Engineer: How does a small helical binder grip a protein surface where charged side chains, nonpolar patches and exposed backbone lie side by side? The target is phosphoheptose isomerase from Bacillota.

Target sequence: MREQLDRAVDLLIACFRSGNKLLVCGNGGSAADSAHIVGEFVKGFLKKRPLPEEWSAALGGANLQMGLPAIDLTAQGAVISAILNDLGGECVYAQQVLAYANPGDVLIGLSTSGNAKNVELAMRAAKLRGAACIGMTGLGGGRLGALSDILIEAPEAETYRVQEIHLRLYHELCARVEAALFP

Starting minibinder: GRSLRAEARRVLRDIDRRLASDSDGPARVRLRIARRRLRRALPEAEEDGDSEVTDVLMRAALRWYRYYLRRA

The two are predicted to dock like this:
Amino acid sequence: MREQLDRAVDLLIACFRSGNKLLVCGNGGSAADSAHIVGEFVKGFLKKRPLPEEWSAALGGANLQMGLPAIDLTAQGAVISAILNDLGGECVYAQQVLAYANPGDVLIGLSTSGNAKNVELAMRAAKLRGAACIGMTGLGGGRLGALSDILIEAPEAETYRVQEIHLRLYHELCARVEAALFP
Amino acid sequence: GRSLRAEARRVLRDIDRRLASDSDGPARVRLRIARRRLRRALPEAEEDGDSEVTDVLMRAALRWYRYYLRRA
């Protein structure tokens, strides 16, 4: 688990340094985790991320920070309802991956069982688009295990315990990536 | 096809050379992922199965390397 977290940190640092972006998805409590992760990248988490002085001046001194590009695939209700209605529930994240992902991007898929079909399909789509896949799962990894380039496997079986561990892991992930990119 | 496989083999040699250098860093993870994907997509001489699917995945991995990883 520690080694896989270290690899995920390095992958995201390389991703953001290359001008690439992060996509995140999950269901239920793991959708809340998806939104939380994205929020920690888009603006400062533990560091102030100051704008260049000329940008701050051009923006009238507004209280803004440099951000890292991350998209929560669970957040757009109109897109999700359209995909559910027109294509089917398994497609809700994969269809967005096909639209958004570019080579060098990263998808984080959260599934406490490791068997969420809509996350599985998103990872398959990410591979076709040239994006790397990080899976965050519980014990055993489920079907996401084989699809993940990096698998972060919480050593718990109960959903809420898996999510508690995921919270600590993605806070560390976000903090370490921030520290490397905004020293 | 034949030219696709030749390109994949050239890229694999380049990745192996870059990984053999004693530089550690975030780019190594991406190179290792690209290598694994190319090795899995590149058929052996006796490979059975649908080469069309492997060609699609191979093109995706080569595009990733060509446009984003080679210059890293």

Analyst: It has to cover nonpolar surface while giving buried polar groups partners to replace the water they lose. All structures and binding outcomes here are computed, with no measurement to confirm them. Each round changes the baseline, meaning the best binder so far.

Engineer: How does V56Y compare with the starting design?

Analyst: It probably underperforms, so the start remains the baseline. Tyrosine adds bulk to the binder's third helix, but neither version has a reliable placement on the target, so contacts cannot explain the loss.

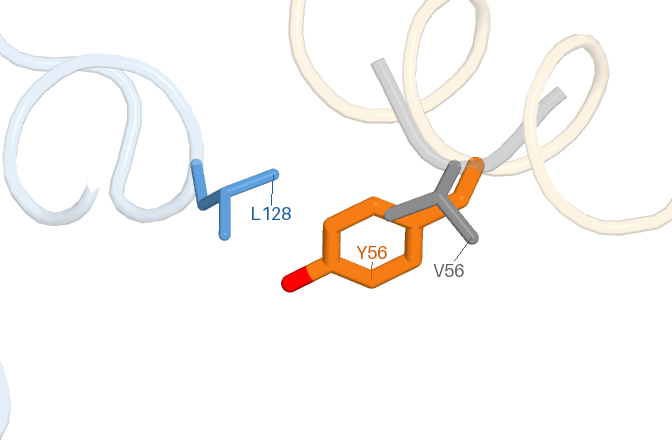
V56Y near target Leu128, with the old side chain gray, the new one orange and the target's residues blue. Here and below, any dashes link polar atoms that lie close in one sampled model; the description keeps to bonds found in a majority of the models.

Engineer: Should A27L bind worse than the baseline?

Analyst: No, it should bind about the same, and it is not kept. With this larger nonpolar side chain on its second helix, the binder still has no clear docking position.

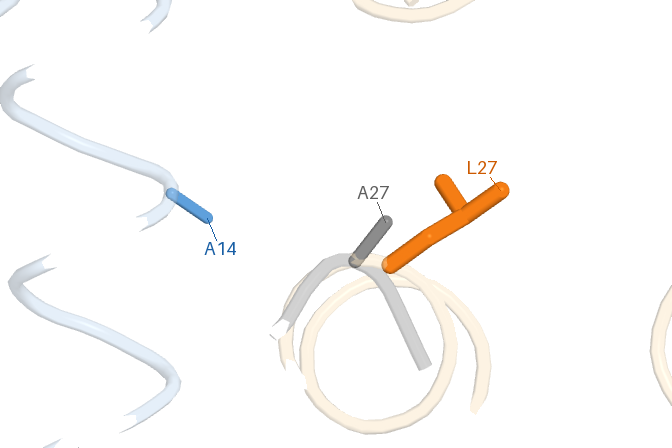
A27L near target Ala14.

Engineer: Summarise what W64R with Y67H does to binding.

Analyst: Predicted binding is essentially unaltered, and the baseline stays. The third helix does now have defined contacts: binder Arg64 hydrogen-bonds to the backbone of target Gly130 and rests against target Ala132, while binder His67 hydrogen-bonds to target Asn20 and touches target Pro103. These bring no net gain.

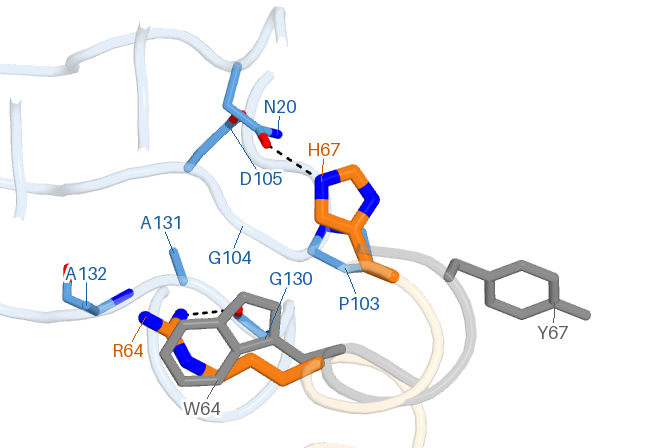
W64R and Y67H with target Asn20, Pro103, Gly130 and Ala132.

Engineer: Could Y67H with R71H give a tighter hold?

Analyst: Yes, a tighter hold is predicted, and this becomes the baseline. Where the start had no settled interface, binder His67 hydrogen-bonds to target Asn20 and the backbone of target Pro103, and binder His71 lies against target Ser18. Histidine's compact ring can donate and accept hydrogen bonds, which plausibly suits these loops, though neither change is tested alone.

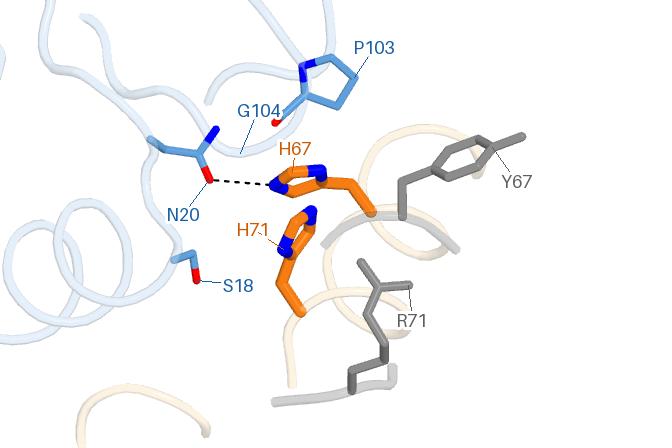
Y67H and R71H with target Ser18, Asn20, Pro103 and Gly104.

Engineer: True or false: R36A with A60D would favor binding.

Analyst: False; the pair is predicted to disfavor it and is dropped. In the baseline, binder Arg36 on the second helix grazes target Ala146, Ser148 and Asp149, and binder Ala60 on the third meets target Leu128. The variant has no dependable placement. A carboxylate beside leucine could be costly, as could losing a positive charge near aspartate.

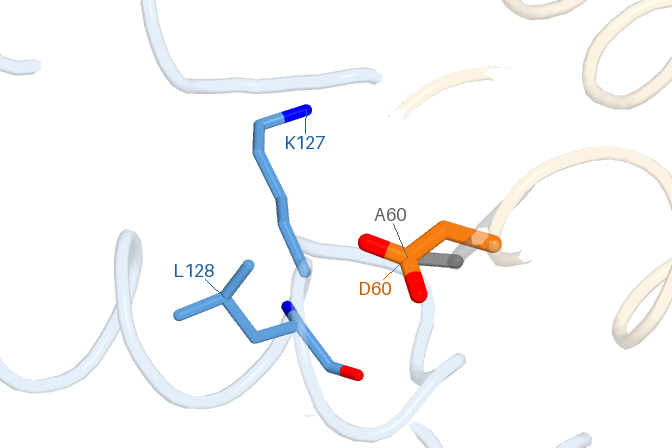
A60D near target Lys127 and Leu128.

Engineer: Evaluate I33M with H67L against the baseline.

Analyst: It probably underperforms by a wide margin, so neither is kept. Binder Ile33, on the second helix, sits against target Leu11 and Asp149 in the baseline, whereas the variant cannot be placed with confidence. Leucine cannot make binder His67's side-chain hydrogen bonds, a likely cause, though the more flexible methionine may contribute.

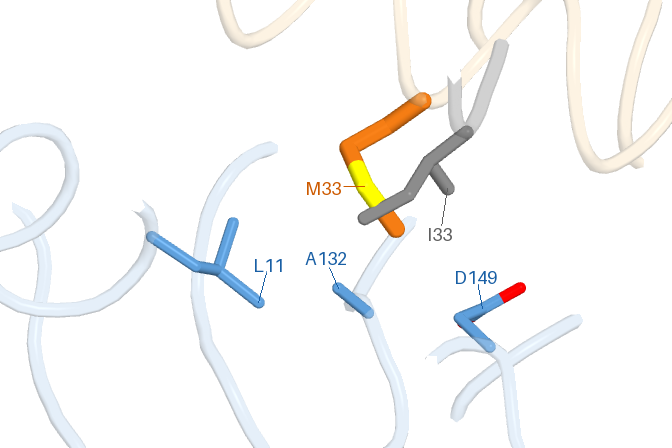
I33M with target Leu11, Ala132 and Asp149.

Engineer: In deciding what to keep, should we expect V11A with A60P to bind worse?

Analyst: No, it should bind better, and both carry forward. Binder position 11, on the first helix, has no steady target contact either way. Binder Pro60 touches target Lys127 as well as Leu128, so its ring may offer useful packing despite proline's tendency to disturb helices. Elsewhere, binder Arg36 gains a hydrogen bond to the backbone of target Asp149, binder Arg30 loses one to target Ser18, and binder Arg32 approaches the like-charged target Arg7. Neither change can take sole credit.

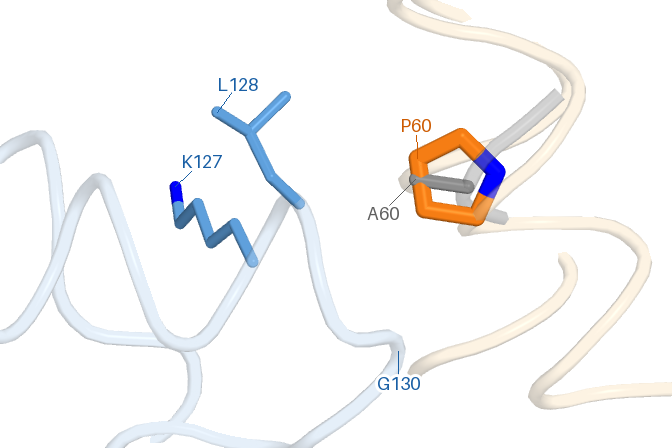
A60P with target Lys127, Leu128 and Gly130.

Engineer: What is the binding consequence of R30V?

Analyst: Enhanced binding is predicted, making this the baseline. On the second helix, binder Arg30 lies against target Ala14, while valine only brushes target Leu11 and Ala14. A small, uncharged side chain may suit that nonpolar patch better. The benefit could also be indirect, since binder His67 now nestles against target Asn20 and binder Arg32 is no longer close to target Arg7.

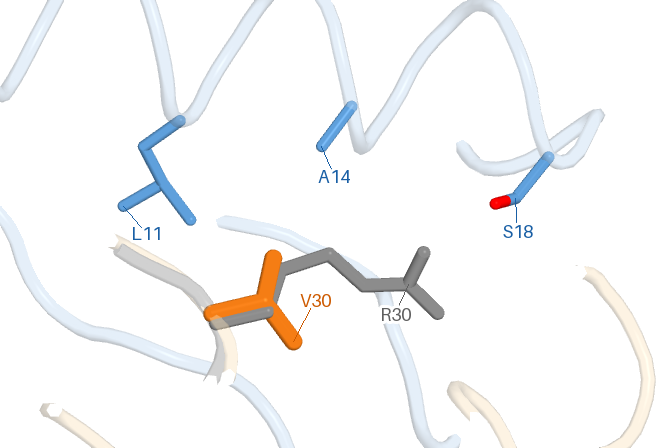
R30V with target Leu11, Ala14 and Ser18.

Engineer: Could G25N with P26N tighten the hold?

Analyst: No, the modelled hold stays similar, and the baseline stands. Binder position 25 skims target Asp10 either way. Binder Pro26, early in the second helix, covers target Asp10, Ile13 and Ala14; asparagine keeps the isoleucine contact and hydrogen-bonds to target Arg17 and the backbone of target Asp10. Binder Val56 gains contact with target Leu128, while binder His67 loses its packing against target Asn20. The trades seem to cancel.

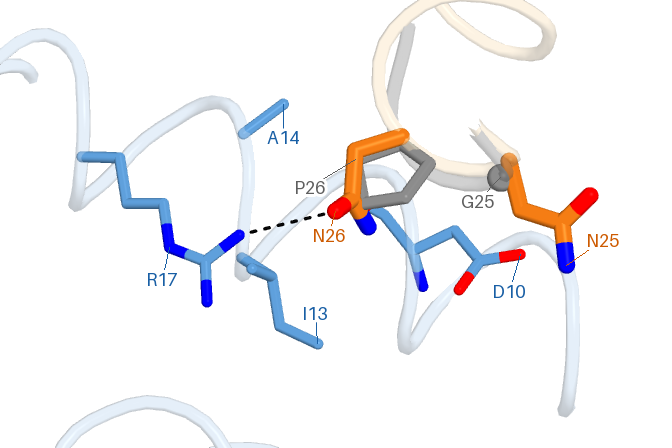
G25N and P26N with target Asp10, Ile13, Ala14 and Arg17.

Engineer: True or false: W64T with H67I would favor binding.

Analyst: False; predicted binding is far weaker, and both are discarded. Binder Trp64 spans target Leu11, Gly104, Ala131 and Ala132, whereas threonine offers only a hydrogen bond to the backbone of target Gly130. Binder Ile67 still touches target Pro103 but lacks histidine's bond to target Asn20. Losing either the broad ring or the polar anchor could hurt.

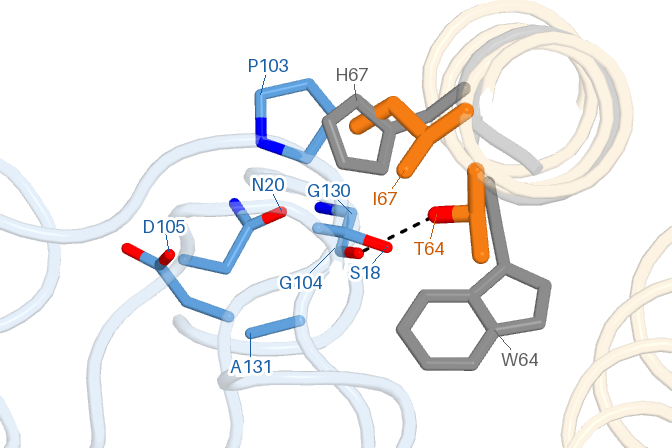
W64T and H67I with target Asn20, Pro103, Gly104, Gly130 and Ala131.

Engineer: How does R36P with H67F compare with the baseline?

Analyst: It probably falls far short and is not kept. In the baseline, binder Arg36, though near target Arg7, forms a salt bridge and a backbone hydrogen bond with target Asp149. The variant has no trustworthy docking position. Proline cannot make that bridge and may distort the second helix, while phenylalanine keeps a ring but cannot replace histidine's hydrogen bond to target Asn20.

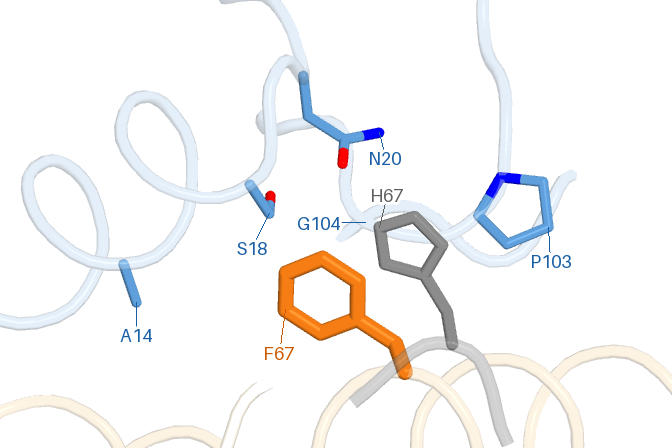
H67F with target Ser18, Asn20, Pro103 and Gly104.

Engineer: Should R32E with R63A bind worse than the baseline?

Analyst: No, it should bind better, and it becomes the baseline. Binder Arg32, on the second helix, has no lasting target contact, but glutamate forms a salt bridge with target Arg7. On the third helix, binder position 63 touches target Pro103 as either arginine or alanine. The new charge pair is an appealing explanation, although trimming the other arginine may also help.

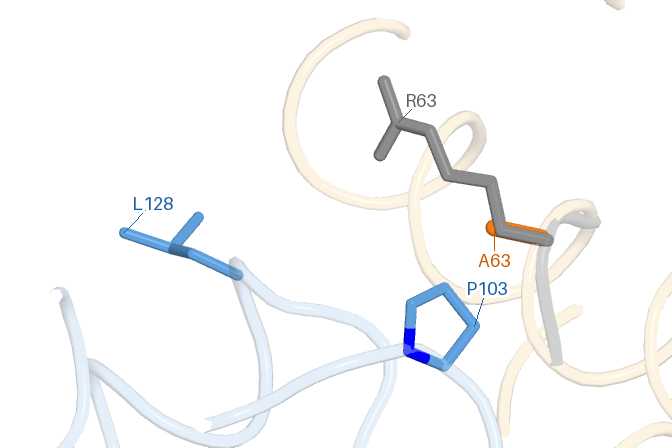
R63A near target Pro103 and Leu128.

Engineer: Summarise the effect of V53E with P60A.

Analyst: Computed binding is about unchanged, so the baseline stays. Binder position 53, on the third helix, makes no steady contact in either form. Binder Ala60 keeps target Leu128 but loses target Lys127, while binder Tyr68 gains contact with target Ala14 and Ser18 and a hydrogen bond to the backbone of target Gly104. Proline therefore seems dispensable in this setting.

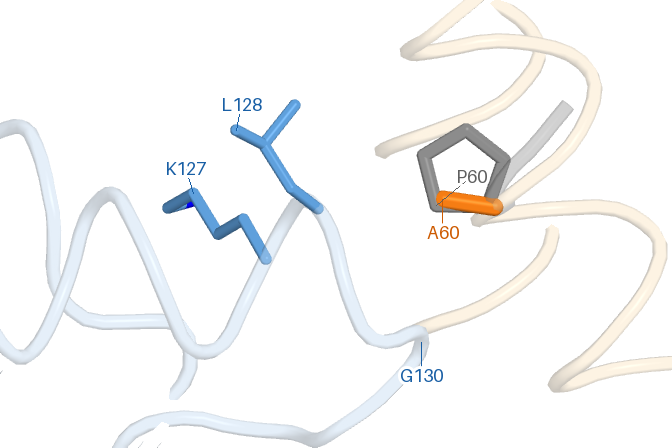
P60A with target Lys127, Leu128 and Gly130.

Engineer: Could D16S with A72Q give a firmer grip?

Analyst: No, the expected grip is similar, and neither is kept. Binder position 16 is on the first helix and 72 is at the chain's end. Neither engages the target consistently before or after, which fits the result.

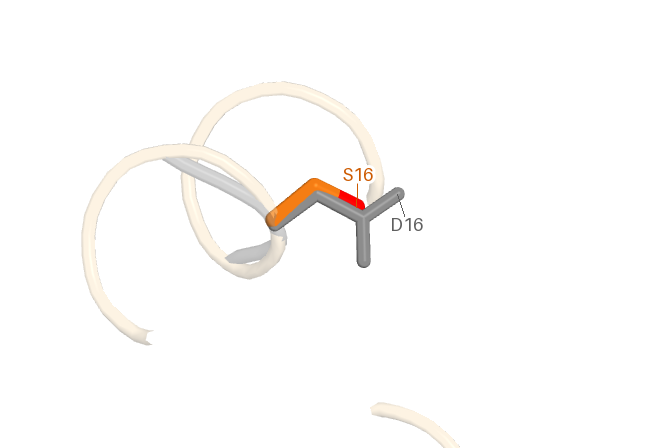
D16S, with no target residue close enough to be drawn.

Engineer: True or false: P60A with W64R would favor binding.

Analyst: False; it is predicted to weaken binding, and the baseline holds. Binder Ala60 again loses target Lys127. Binder Arg64 hydrogen-bonds to the backbone of target Gly130 and still touches target Ala132, but gives up tryptophan's contacts with target Leu11, Gly104 and Ala131. Since P60A is tolerated alongside V53E, losing tryptophan is the likelier cause.

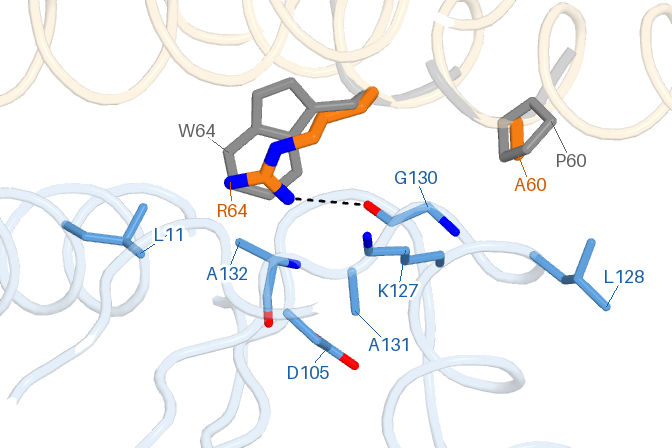
W64R and P60A with target Leu11, Lys127, Leu128, Gly130 and Ala132.

Engineer: Evaluate G25D with V30H against the baseline.

Analyst: It probably underperforms severely and is dropped. Binder Asp25 loses glycine's light contact with target Asp10, binder His30 loses valine's with target Leu11 and Ala14, and binder Pro26 comes off target Ala14. Repulsion between the aspartates, or a bulkier polar residue at the nonpolar patch, could displace this end of the second helix.

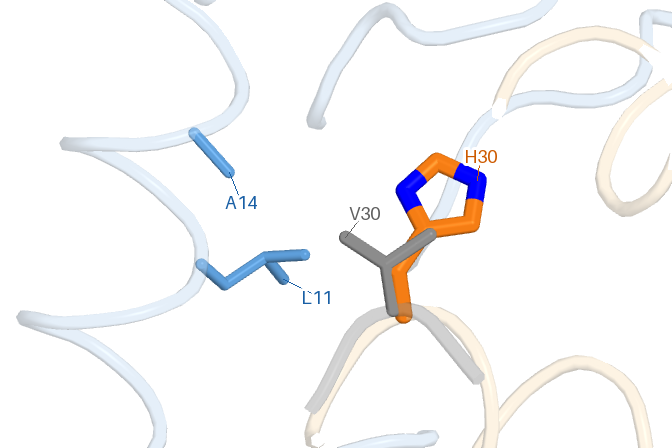
V30H near target Leu11 and Ala14.

Engineer: Which design comes out best overall?

Analyst: The one carrying V11A, R30V, R32E, A60P, R63A, Y67H and R71H. It is predicted to bind far better than the start, with a confidently modelled interface.

Final sequence: GRSLRAEARRALRDIDRRLASDSDGPARVVLEIARRRLRRALPEAEEDGDSEVTDVLMRPALAWYRHYLRHA

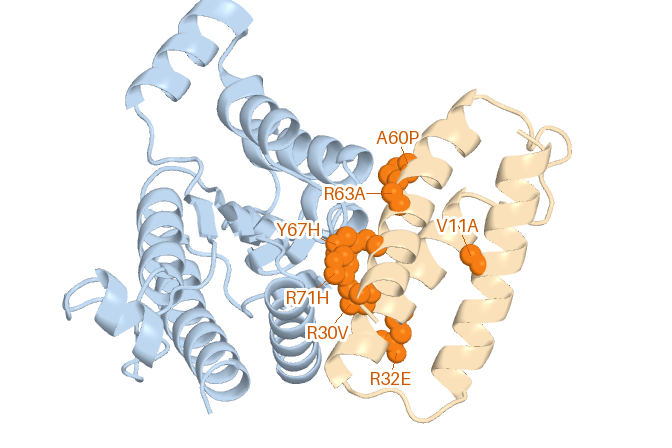
The whole final complex, with the target pale blue, the binder pale orange and side chains that differ from the start as orange spheres.

Engineer: What does this target want from a binder?

Analyst: On the binder's third helix, the predictions favor a broad aromatic at 64, with tryptophan covering target Leu11, Gly104, Ala131 and Ala132, and histidine at 67, hydrogen-bonding to the target's Asn20 and Pro103 backbone. Around them, proline or alanine at 60 meets target Leu128, alanine at 63 meets target Pro103, and histidine at 71 meets target Ser18.

On the second helix, they favor nonpolar packing from binder Pro26, Val29 and Ile33 along the target helix bearing Asp10 and Leu11, with a small nonpolar residue at 30. Opposite charges complete the interface: binder Glu32 pairs with target Arg7, and binder Arg37 with target Asp149. Binder Val29 and Arg37 are never varied, so their roles rest on modelled contacts alone.

The predictions argue against purely hydrophobic replacements for binder His67, trading binder Trp64 for a backbone hydrogen bond, removing binder Arg36, bulky polar residues at binder position 30, and aspartate at 25 or 60. Most of these warnings come from paired changes, so the blame on any single residue remains an inference.